# Designing an antibody Fv against a Helicobacter FeoA-like protein

The target is a ferrous iron transporter FeoA-like domain-containing protein from Helicobacter.

Target sequence: MTSNTANALDTLETTTLNAITLDECKPNHCYKITSIHFTNQAIKERLASFGVVRGALCTILCAAPNKATLSIQVNQTLVALRGEEAKLIFVEPIHR

Starting Fv, with heavy (HC) and light (LC) chains each numbered sequentially: VH: EVQLVQSGAEVKKPGESLKISCRGSGYEFKFYKIGWVRQMPGKGLEWMGIIYPLPSAKRYSPSFQGQVTISADKSINTAYLQWSSLKASDTAMYYCARIPRGSDRPYYVLDYWGQGTLVTVSS VL: DIQMTQSPSSLSASVGDRVTITCRASQSISKYLNWYQQKPGKTPKLLIYAADKLQSGVPSRFSGSGSGTDFTLTISSLQPEDFATYYCQQGHGRAHSSFGQGTKVEIK

Predicted starting complex, target first:
């Protein structure tokens, strides 16, 4: 392993440490999905069928009190997420 | 009630290995980052590093890179600090502390602290 | 990378005095500064976060101010239970976190 490889890994981990999850997002702002950490394959496949995948753009429409549920828009599809599911979806903001 | 409970005090000799623990309860452990802080006897607080259990991401302060291992086991809500070969200069109090979730990113505030683990390394 | 310098290193004051502790960052940290109190033999406790926001359960005699590089913790009327060491900490996640060296407050 070269020193450049070690530096690249440090940069990636810093980005992951500082990434936000979908439940931490503000309503009516647009985000790009950077990674998804579902362990349940059925949930992963169902959400993927609605376009909830890495690289997708989404907008937060509304959240229930205490963020127990969120409504998002991915393309033309409205998707309801449990707060626990949203915490497994990492995003980055688009156009500050 | 949010709690961080650390493992008990340790008395060790130089060259021995050690793994101390920090167990979180009263909240969803894997979704919260954990920071580690050292305090040498009579000295101030020193930042050691951080772990985010869910993605298994971690970062060490430069002074501690290669000196200690930070890890976590999400299945038992526990973070660890580990040495392969202790030195007398590792004698200190070690704290874990939780970083809350929120919209102010990136921002590392330590809202709940473990009680500390005193590690004494002497011949 | 970001060094935090507290002053003074120690001070002695009487009950009722107004106490001011300063913290300077080597580069701008916006409002990403936290204050902690550590009483002798005890675990550190969060007092102030985001430069000026009071943590729940902390007495209102504690306040914080500042932005950028210069920050202040103020105790408006010192009480006997405020005998402690106070630490600032920059919490900006783009750099490694770091603490100031501490300020020991002694009650006369």
């Amino acid at each position: 392993m070269t020193s450049n490889t070690a530096n690249a890994l440090d940069t990636l981990e810093t980005t992951t440490l500082n990434a936000i999850t979908l439940d931490e997002c503000k309503p009516n702002h647009c985000y790009k999905i950077t990674s998804i950490h579902f362990t349940n394959q059925a949930i992963k496949e169902r959400l993927a069928s609605f376009g909830v995948v890495r690289g997708a753009l989404c907008t937060i429409l509304c959240a229930a009190p205490n963020k127990a549920t969120l409504s998002i828009q991915v393309n033309q599809t409205l998707v309801a997420l449990r707060g626990e599911e949203a915490k497994l979806i990492f995003v980055e903001p688009i156009h500050r | 009630e949010v709690q961080l409970v650390q493992s008990g005090a340790e008395v060790k000799k130089p060259g021995e290995s050690l793994k101390i623990s920090c167990r979180g309860s009263g909240y969803e452990f894997k979704f919260y980052k954990i920071g580690w802080v050292r305090q040498m006897p009579g000295k101030g607080l020193e930042w050691m590093g951080i772990i985010y259990p869910l993605p298994s991401a971690k970062r060490y302060s430069p002074s501690f890179q290669g000196q200690v291992t930070i890890s976590a086991d999400k299945s038992i809500n526990t973070a660890y600090l580990q040495w392969s070969s202790l030195k007398a200069s590792d004698t200190a109090m070690y704290y874990c502390a939780r970083i809350p979730r929120g919209s102010d990113r990136p921002y590392y505030v330590l809202d709940y602290w473990g009680q500390g683990t005193l590690v004494t390394v002497s011949s | 990378d970001i060094q935090m310098t507290q002053s003074p290193s120690s001070l002695s004051a009487s009950v009722g005095d107004r106490v001011t502790i300063t913290c300077r960052a080597s580069q701008s940290i916006s409002k990403y500064l936290n204050w902690y109190q550590q009483k002798p033999g005890k675990t550190p406790k969060l007092l102030i976060y985001a430069a000026d926001k009071l943590q729940s359960g902390v007495p209102s005699r504690f306040s914080g101010s500042g932005s950028g590089t210069d920050f202040t913790l103020t105790i408006s009327s010192l009480q006997p239970e405020d005998f402690a060491t106070y630490y600032c900490q920059q919490g900006h996640g783009r750099a490694h976190s770091s603490f100031g060296q501490g300020t020991k407050v002694e009650i006369k």

All structures and binding changes here are computed predictions, not measurements.

## Round 1: HC S56I + G102R

HC Ser56 grazes target Glu13, and the backbone of HC Gly102 hydrogen-bonds to target Glu24. Do larger side chains help?

Result: Predicted affinity is lower, so the start remains the running best. The pose shifts, HC Ile56 finds no stable contact, and HC Arg102 only brushes target Ile20 and Glu24. Losing the backbone hydrogen bond may outweigh the appeal of an opposite charge.

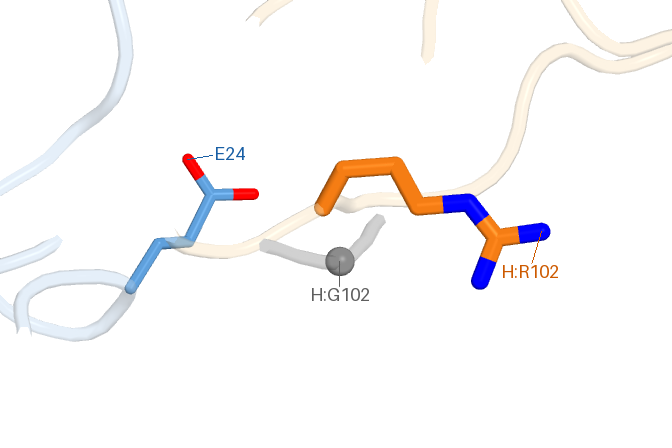
HC G102R beside target Glu24, with the old side chain gray, the new one orange and the target's residues blue. Throughout, dashed lines are the polar contacts of just the one model drawn; a bond that most other predictions lack is treated as absent in the text.

## Round 2: HC P55F + S103Y

HC Pro55 rests on target Thr16 and Phe90, while HC Ser103 skims target Glu24. How do aromatic rings fare here?

Result: The pair is predicted to boost binding and becomes the running best. HC Phe55 keeps proline's partners and adds target His37 and Leu88, and HC Tyr103 lies along target Glu24, Cys25, Lys26 and Pro27. The broader packing probably offsets losses elsewhere, including the salt bridge from HC Glu28 to target Lys87.

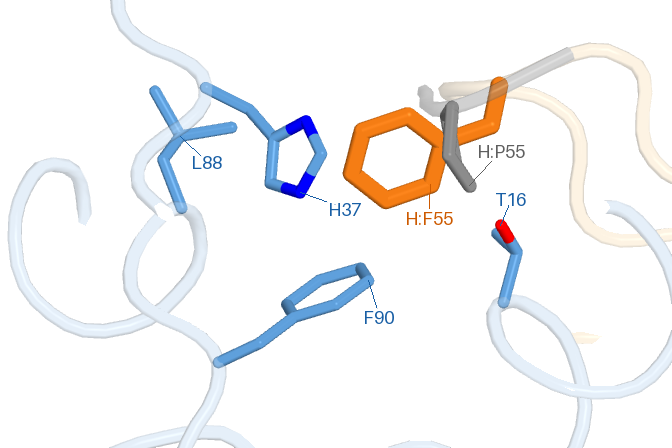
HC P55F with target Thr16, His37, Leu88 and Phe90.

## Round 3: HC A57N + R101H

HC Ala57 packs against target Glu13, Thr16 and Leu17. HC Arg101 hydrogen-bonds to target Thr21, forms a salt bridge with Asp23, and touches Glu24 and the like-charged Lys87. What do asparagine and histidine do in their place?

Result: Predicted affinity decreases sharply, and the model cannot place the binder reliably. Histidine, shorter and mostly neutral, plausibly fails to replace the salt bridge, though asparagine may also crowd its site.

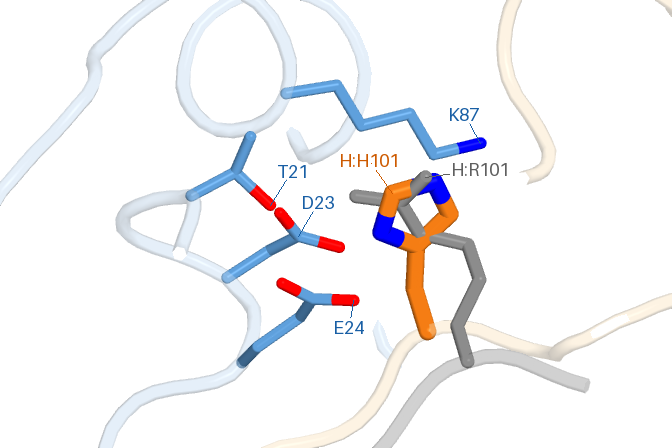
HC R101H with target Thr21, Asp23, Glu24 and Lys87.

## Round 4: HC R101M + Y103N

HC Arg101 bonds to target Thr21 and Asp23, and HC Tyr103 covers target Glu24 through Pro27. Can methionine and asparagine fill these roles?

Result: The variant ranks far worse, with no trustworthy pose. Removing a charge and a broad ring together probably leaves CDR-H3 with little grip.

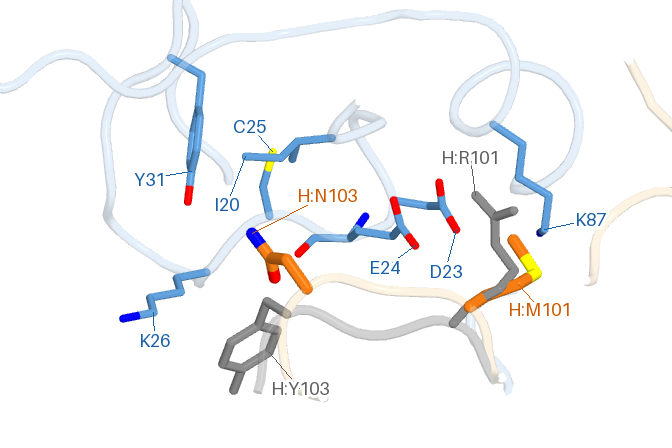
HC R101M + Y103N laid onto the earlier design's pose, near target Asp23, Glu24, Cys25, Lys26 and Lys87.

## Round 5: HC F31W + R101K

HC Phe31 leans on target Glu84 and Lys87, while HC Arg101 pairs with target Asp23. What happens when both swaps keep their chemical class?

Result: They are predicted to destabilize the complex greatly. Yet HC Trp31 keeps the same partners, and HC Lys101 still bonds to target Thr21 and Asp23. HC Tyr103 slips off target Glu24, but the contacts do not explain so large a drop.

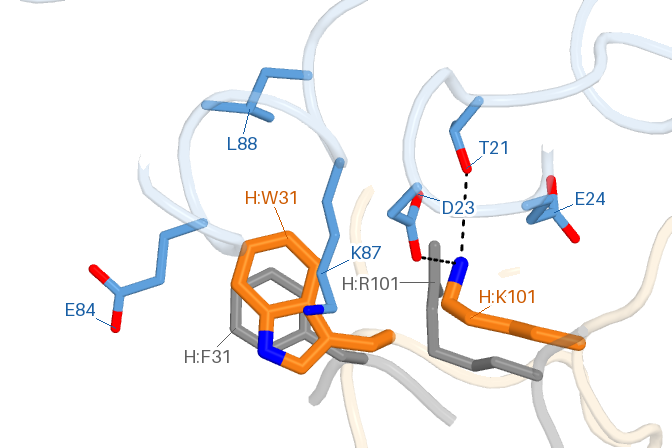
HC F31W + R101K with target Thr21, Asp23, Glu24, Glu84 and Lys87.

## Round 6: HC I50V + F55H

HC Ile50 touches target Leu17, and HC Phe55 spans target Thr16, His37, Leu88 and Phe90. How does a shorter side chain plus a polar ring compare?

Result: Predicted affinity is much lower. HC Val50 still reaches target Leu17, but HC His55 keeps only target Thr16. A smaller, polar ring seems a poor match for this largely hydrophobic patch.

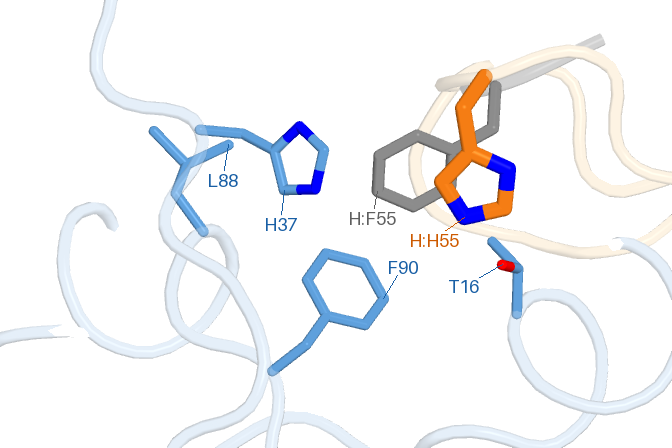
HC F55H with target Thr16, His37, Leu88 and Phe90.

## Round 7: HC S56R + R101L

HC Ser56 sits at the edge of target Glu13, and HC Arg101 engages target Thr21 and Asp23. What if the arginine's charge moves to CDR-H2?

Result: The pair is predicted to diminish binding severely, and the pose becomes uncertain. Leucine can make neither of the old polar bonds, and a charge elsewhere apparently does not compensate.

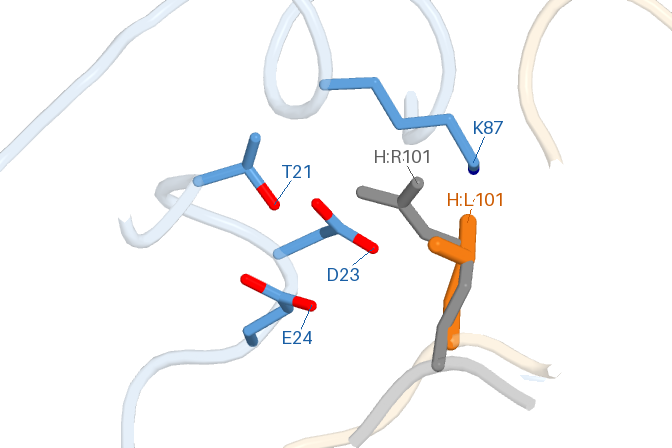
HC R101L with target Thr21, Asp23, Glu24 and Lys87.

## Round 8: HC F31N + Y103D

HC Phe31 contacts target Glu84 and Lys87, and HC Tyr103 contacts target Glu24 through Pro27. Do small polar residues suit these charged surroundings?

Result: The design ranks much worse and has no dependable pose. The rings likely supply packing that short side chains cannot, and HC Asp103 may also repel target Glu24.

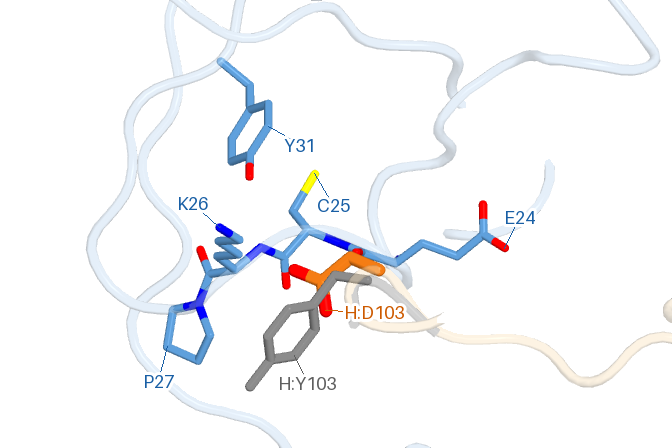
HC Y103D laid onto the earlier design's pose, near target Glu24, Cys25, Lys26 and Pro27.

## Round 9: HC K58Y + R101N

The backbone of HC Lys58 hydrogen-bonds to target Glu13, while HC Arg101 holds target Thr21 and Asp23. What comes of making both neutral?

Result: Predicted affinity decreases. In a shifted pose, HC Tyr58 packs against target Asp10 and Thr11 and forms backbone hydrogen bonds with target Thr11 and Leu12. HC Asn101 merely touches target Thr21. The new bonds may partly cushion the loss of the salt bridge.

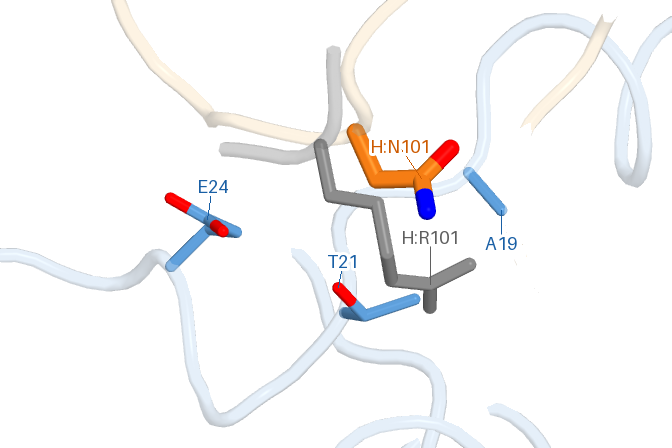
HC R101N near target Ala19, Thr21 and Glu24, with the old binder laid onto the new pose.

## Round 10: HC L54I + L110F

In the running best, still the round 2 design, HC Leu54 packs against target Leu88, and HC Leu110 has no lasting target contact. Does reshaping these hydrophobic residues matter?

Result: Predicted affinity increases, and both mutations are carried forward. HC Ile54 only grazes target Leu88, and HC Phe110 stays off the target. The benefit may be indirect: HC Glu28, Phe31 and Tyr52 regain target Lys87, Leu88 and Leu17, respectively, although HC Ile50 loses target Leu17.

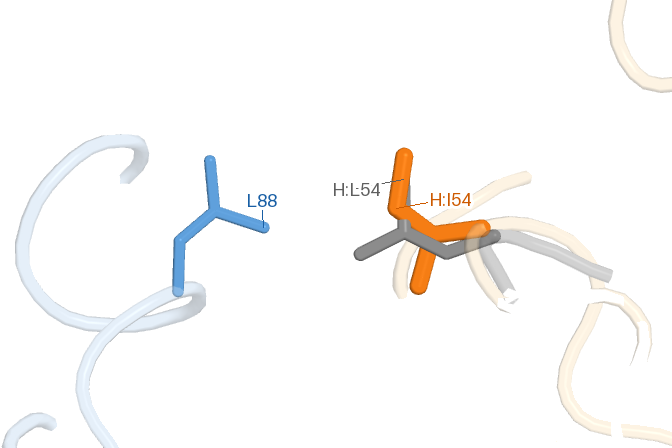
HC L54I beside target Leu88.

## Round 11: HC D104E + Y108G

Neither HC Asp104 nor HC Tyr108 holds a steady target contact in the running best. What follows from lengthening one and removing the other's side chain?

Result: This variant ranks better and becomes the running best. Neither new residue settles on the target, so a loop adjustment is a possible cause. HC Lys33 and Ile50 gain packing on target Leu17, while HC Arg59 trades target Leu17 and Asn18 for a hydrogen bond to Thr14. HC Glu28 loses its salt bridge again.

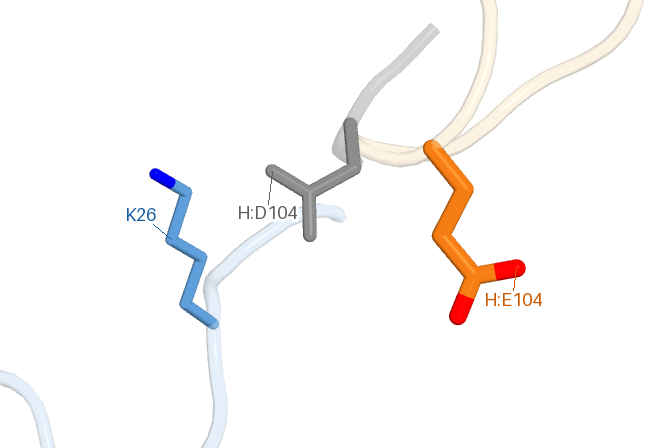
HC D104E near target Lys26.

## Round 12: HC F55L + LC G93A

HC Phe55 covers target Thr16, His37, Leu88 and Phe90, and LC Gly93 brushes target Asn18. How do leucine and alanine serve?

Result: Predicted affinity is far lower. HC Leu55 lets go of target Thr16 and Leu88, suggesting that hydrophobicity without a ring's breadth is insufficient. LC Ala93 still skims target Asn18, but neighboring LC Arg94 loses its hydrogen bond to the target Ala19 backbone, so either mutation could contribute.

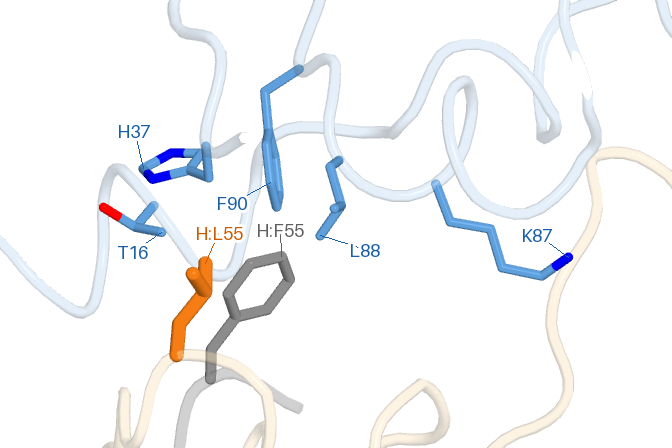
HC F55L with target Thr16, His37, Leu88 and Phe90.

## Round 13: HC S56N + R101F

HC Ser56 lightly touches target Glu13, and HC Arg101 bonds to target Thr21 and Asp23. What do an amide and a ring offer instead?

Result: A large loss of binding is predicted. HC Asn56 behaves like serine, whereas HC Phe101 rests on target Asp23 and Lys87 without polar bonds. HC Gly102 also loses its bond to target Glu24, and HC Phe55 leaves target Leu88. Packing alone seems unable to replace arginine.

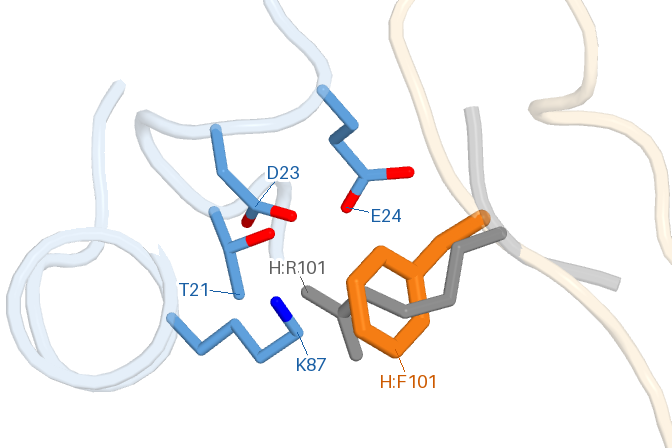
HC R101F with target Thr21, Asp23, Glu24 and Lys87.

## Round 14: HC Y52F + G102N

HC Tyr52 packs against target Leu17, and the HC Gly102 backbone bonds to target Glu24. What is the effect of dropping a hydroxyl and adding an amide?

Result: The variant ranks worse. HC Phe52 only skims target Thr16 and Leu17, and HC Asn102 loses the hydrogen bond. As in round 1, a side chain at this position may disturb a backbone shape that glycine allows.

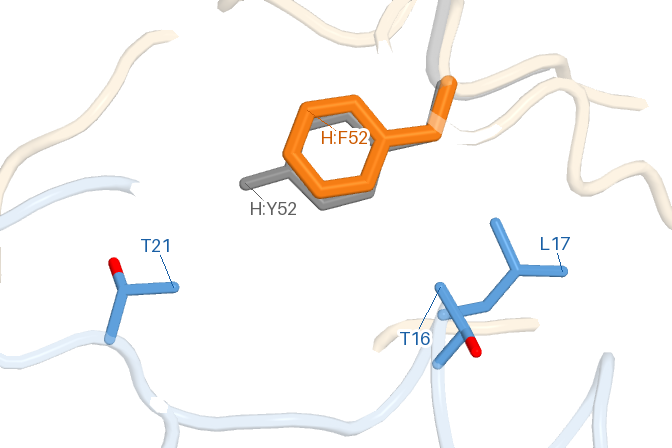
HC Y52F with target Thr16, Leu17 and Thr21.

## Round 15: HC F31Q + LC R94S

HC Phe31 lies against target Glu84 and Lys87. LC Arg94 hydrogen-bonds to target Asn18 and the Ala19 backbone, packs against Ile20, and forms a salt bridge with Glu24. Can neutral polar residues take over?

Result: Predicted affinity decreases steeply, and no convincing pose emerges. Serine lacks arginine's reach and charge, and losing the HC ring probably compounds the damage.

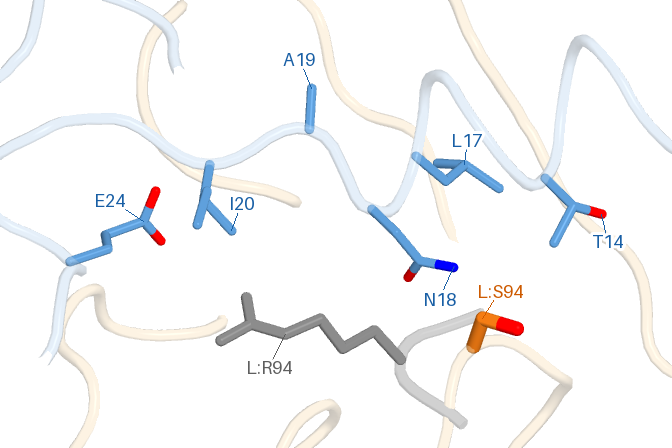
LC R94S with target Asn18, Ala19, Ile20 and Glu24.

## Round 16: HC F55W + LC R94F

HC Phe55 sits on target Thr16, His37, Leu88 and Phe90, while LC Arg94 links target Asn18, Ala19, Ile20 and Glu24. How does more aromatic surface fare?

Result: The pair is predicted to diminish binding. HC Trp55 keeps phenylalanine's partners, but LC Phe94 retains only target Asn18. The lost polar bonds are the likelier cause, though HC Phe31 and Tyr52 also shed contacts.

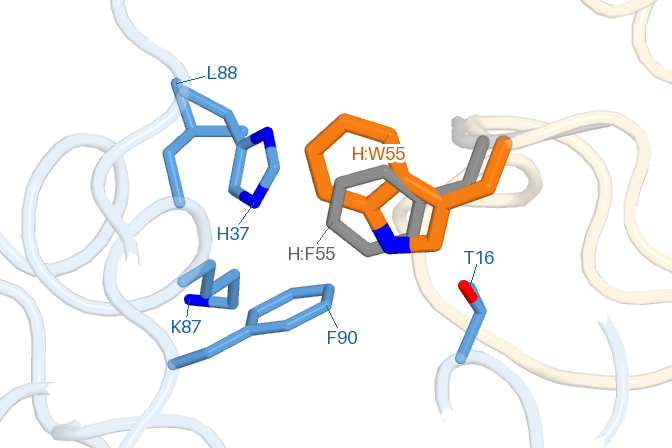
HC F55W with target Thr16, His37, Leu88 and Phe90.

## The final design

The round 11 design is the overall best, ranking far better than the start with a confidently predicted interface. It carries HC L54I + P55F + S103Y + D104E + Y108G + L110F.

Final sequence: VH: EVQLVQSGAEVKKPGESLKISCRGSGYEFKFYKIGWVRQMPGKGLEWMGIIYPIFSAKRYSPSFQGQVTISADKSINTAYLQWSSLKASDTAMYYCARIPRGYERPYGVFDYWGQGTLVTVSS VL: DIQMTQSPSSLSASVGDRVTITCRASQSISKYLNWYQQKPGKTPKLLIYAADKLQSGVPSRFSGSGSGTDFTLTISSLQPEDFATYYCQQGHGRAHSSFGQGTKVEIK

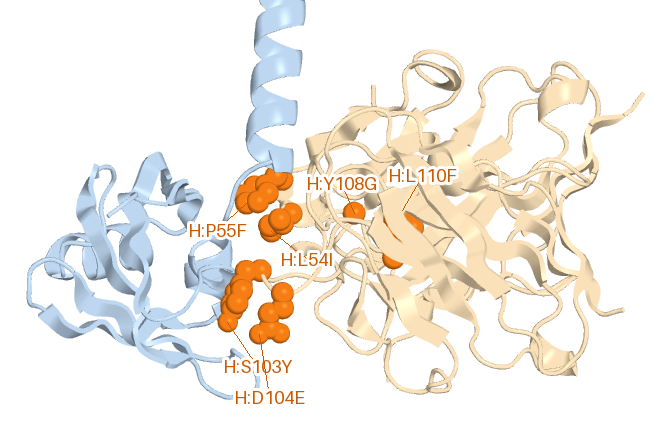
The final complex, with the target pale blue, the binder pale orange and side chains that differ from the start as orange spheres.

## What this target wants

Because mutations come in pairs, single-position preferences are inferences. The predictions favor a broad hydrophobic ring, such as HC Phe55, over target Thr16, His37, Leu88 and Phe90. They also favor rings at HC Tyr103, along target Glu24 through Pro27, and HC Phe31, against target Glu84 and Lys87. Target Leu17 is best kept enclosed, here by HC Lys33, Ile50, Tyr52 and Ala57 and LC Ala95.

The target's acidic pair appears to want arginines: HC Arg101 for Asp23 and nearby Thr21, and LC Arg94 for Glu24. Glycine at HC position 102 preserves a backbone bond to target Glu24.

The predictions disfavor replacing those arginines, even with lysine at HC position 101, adding a side chain at HC position 102, or trading the rings for smaller or more polar residues. Positions with little direct contact remain worth varying, since they may help seat the loops that carry the interface.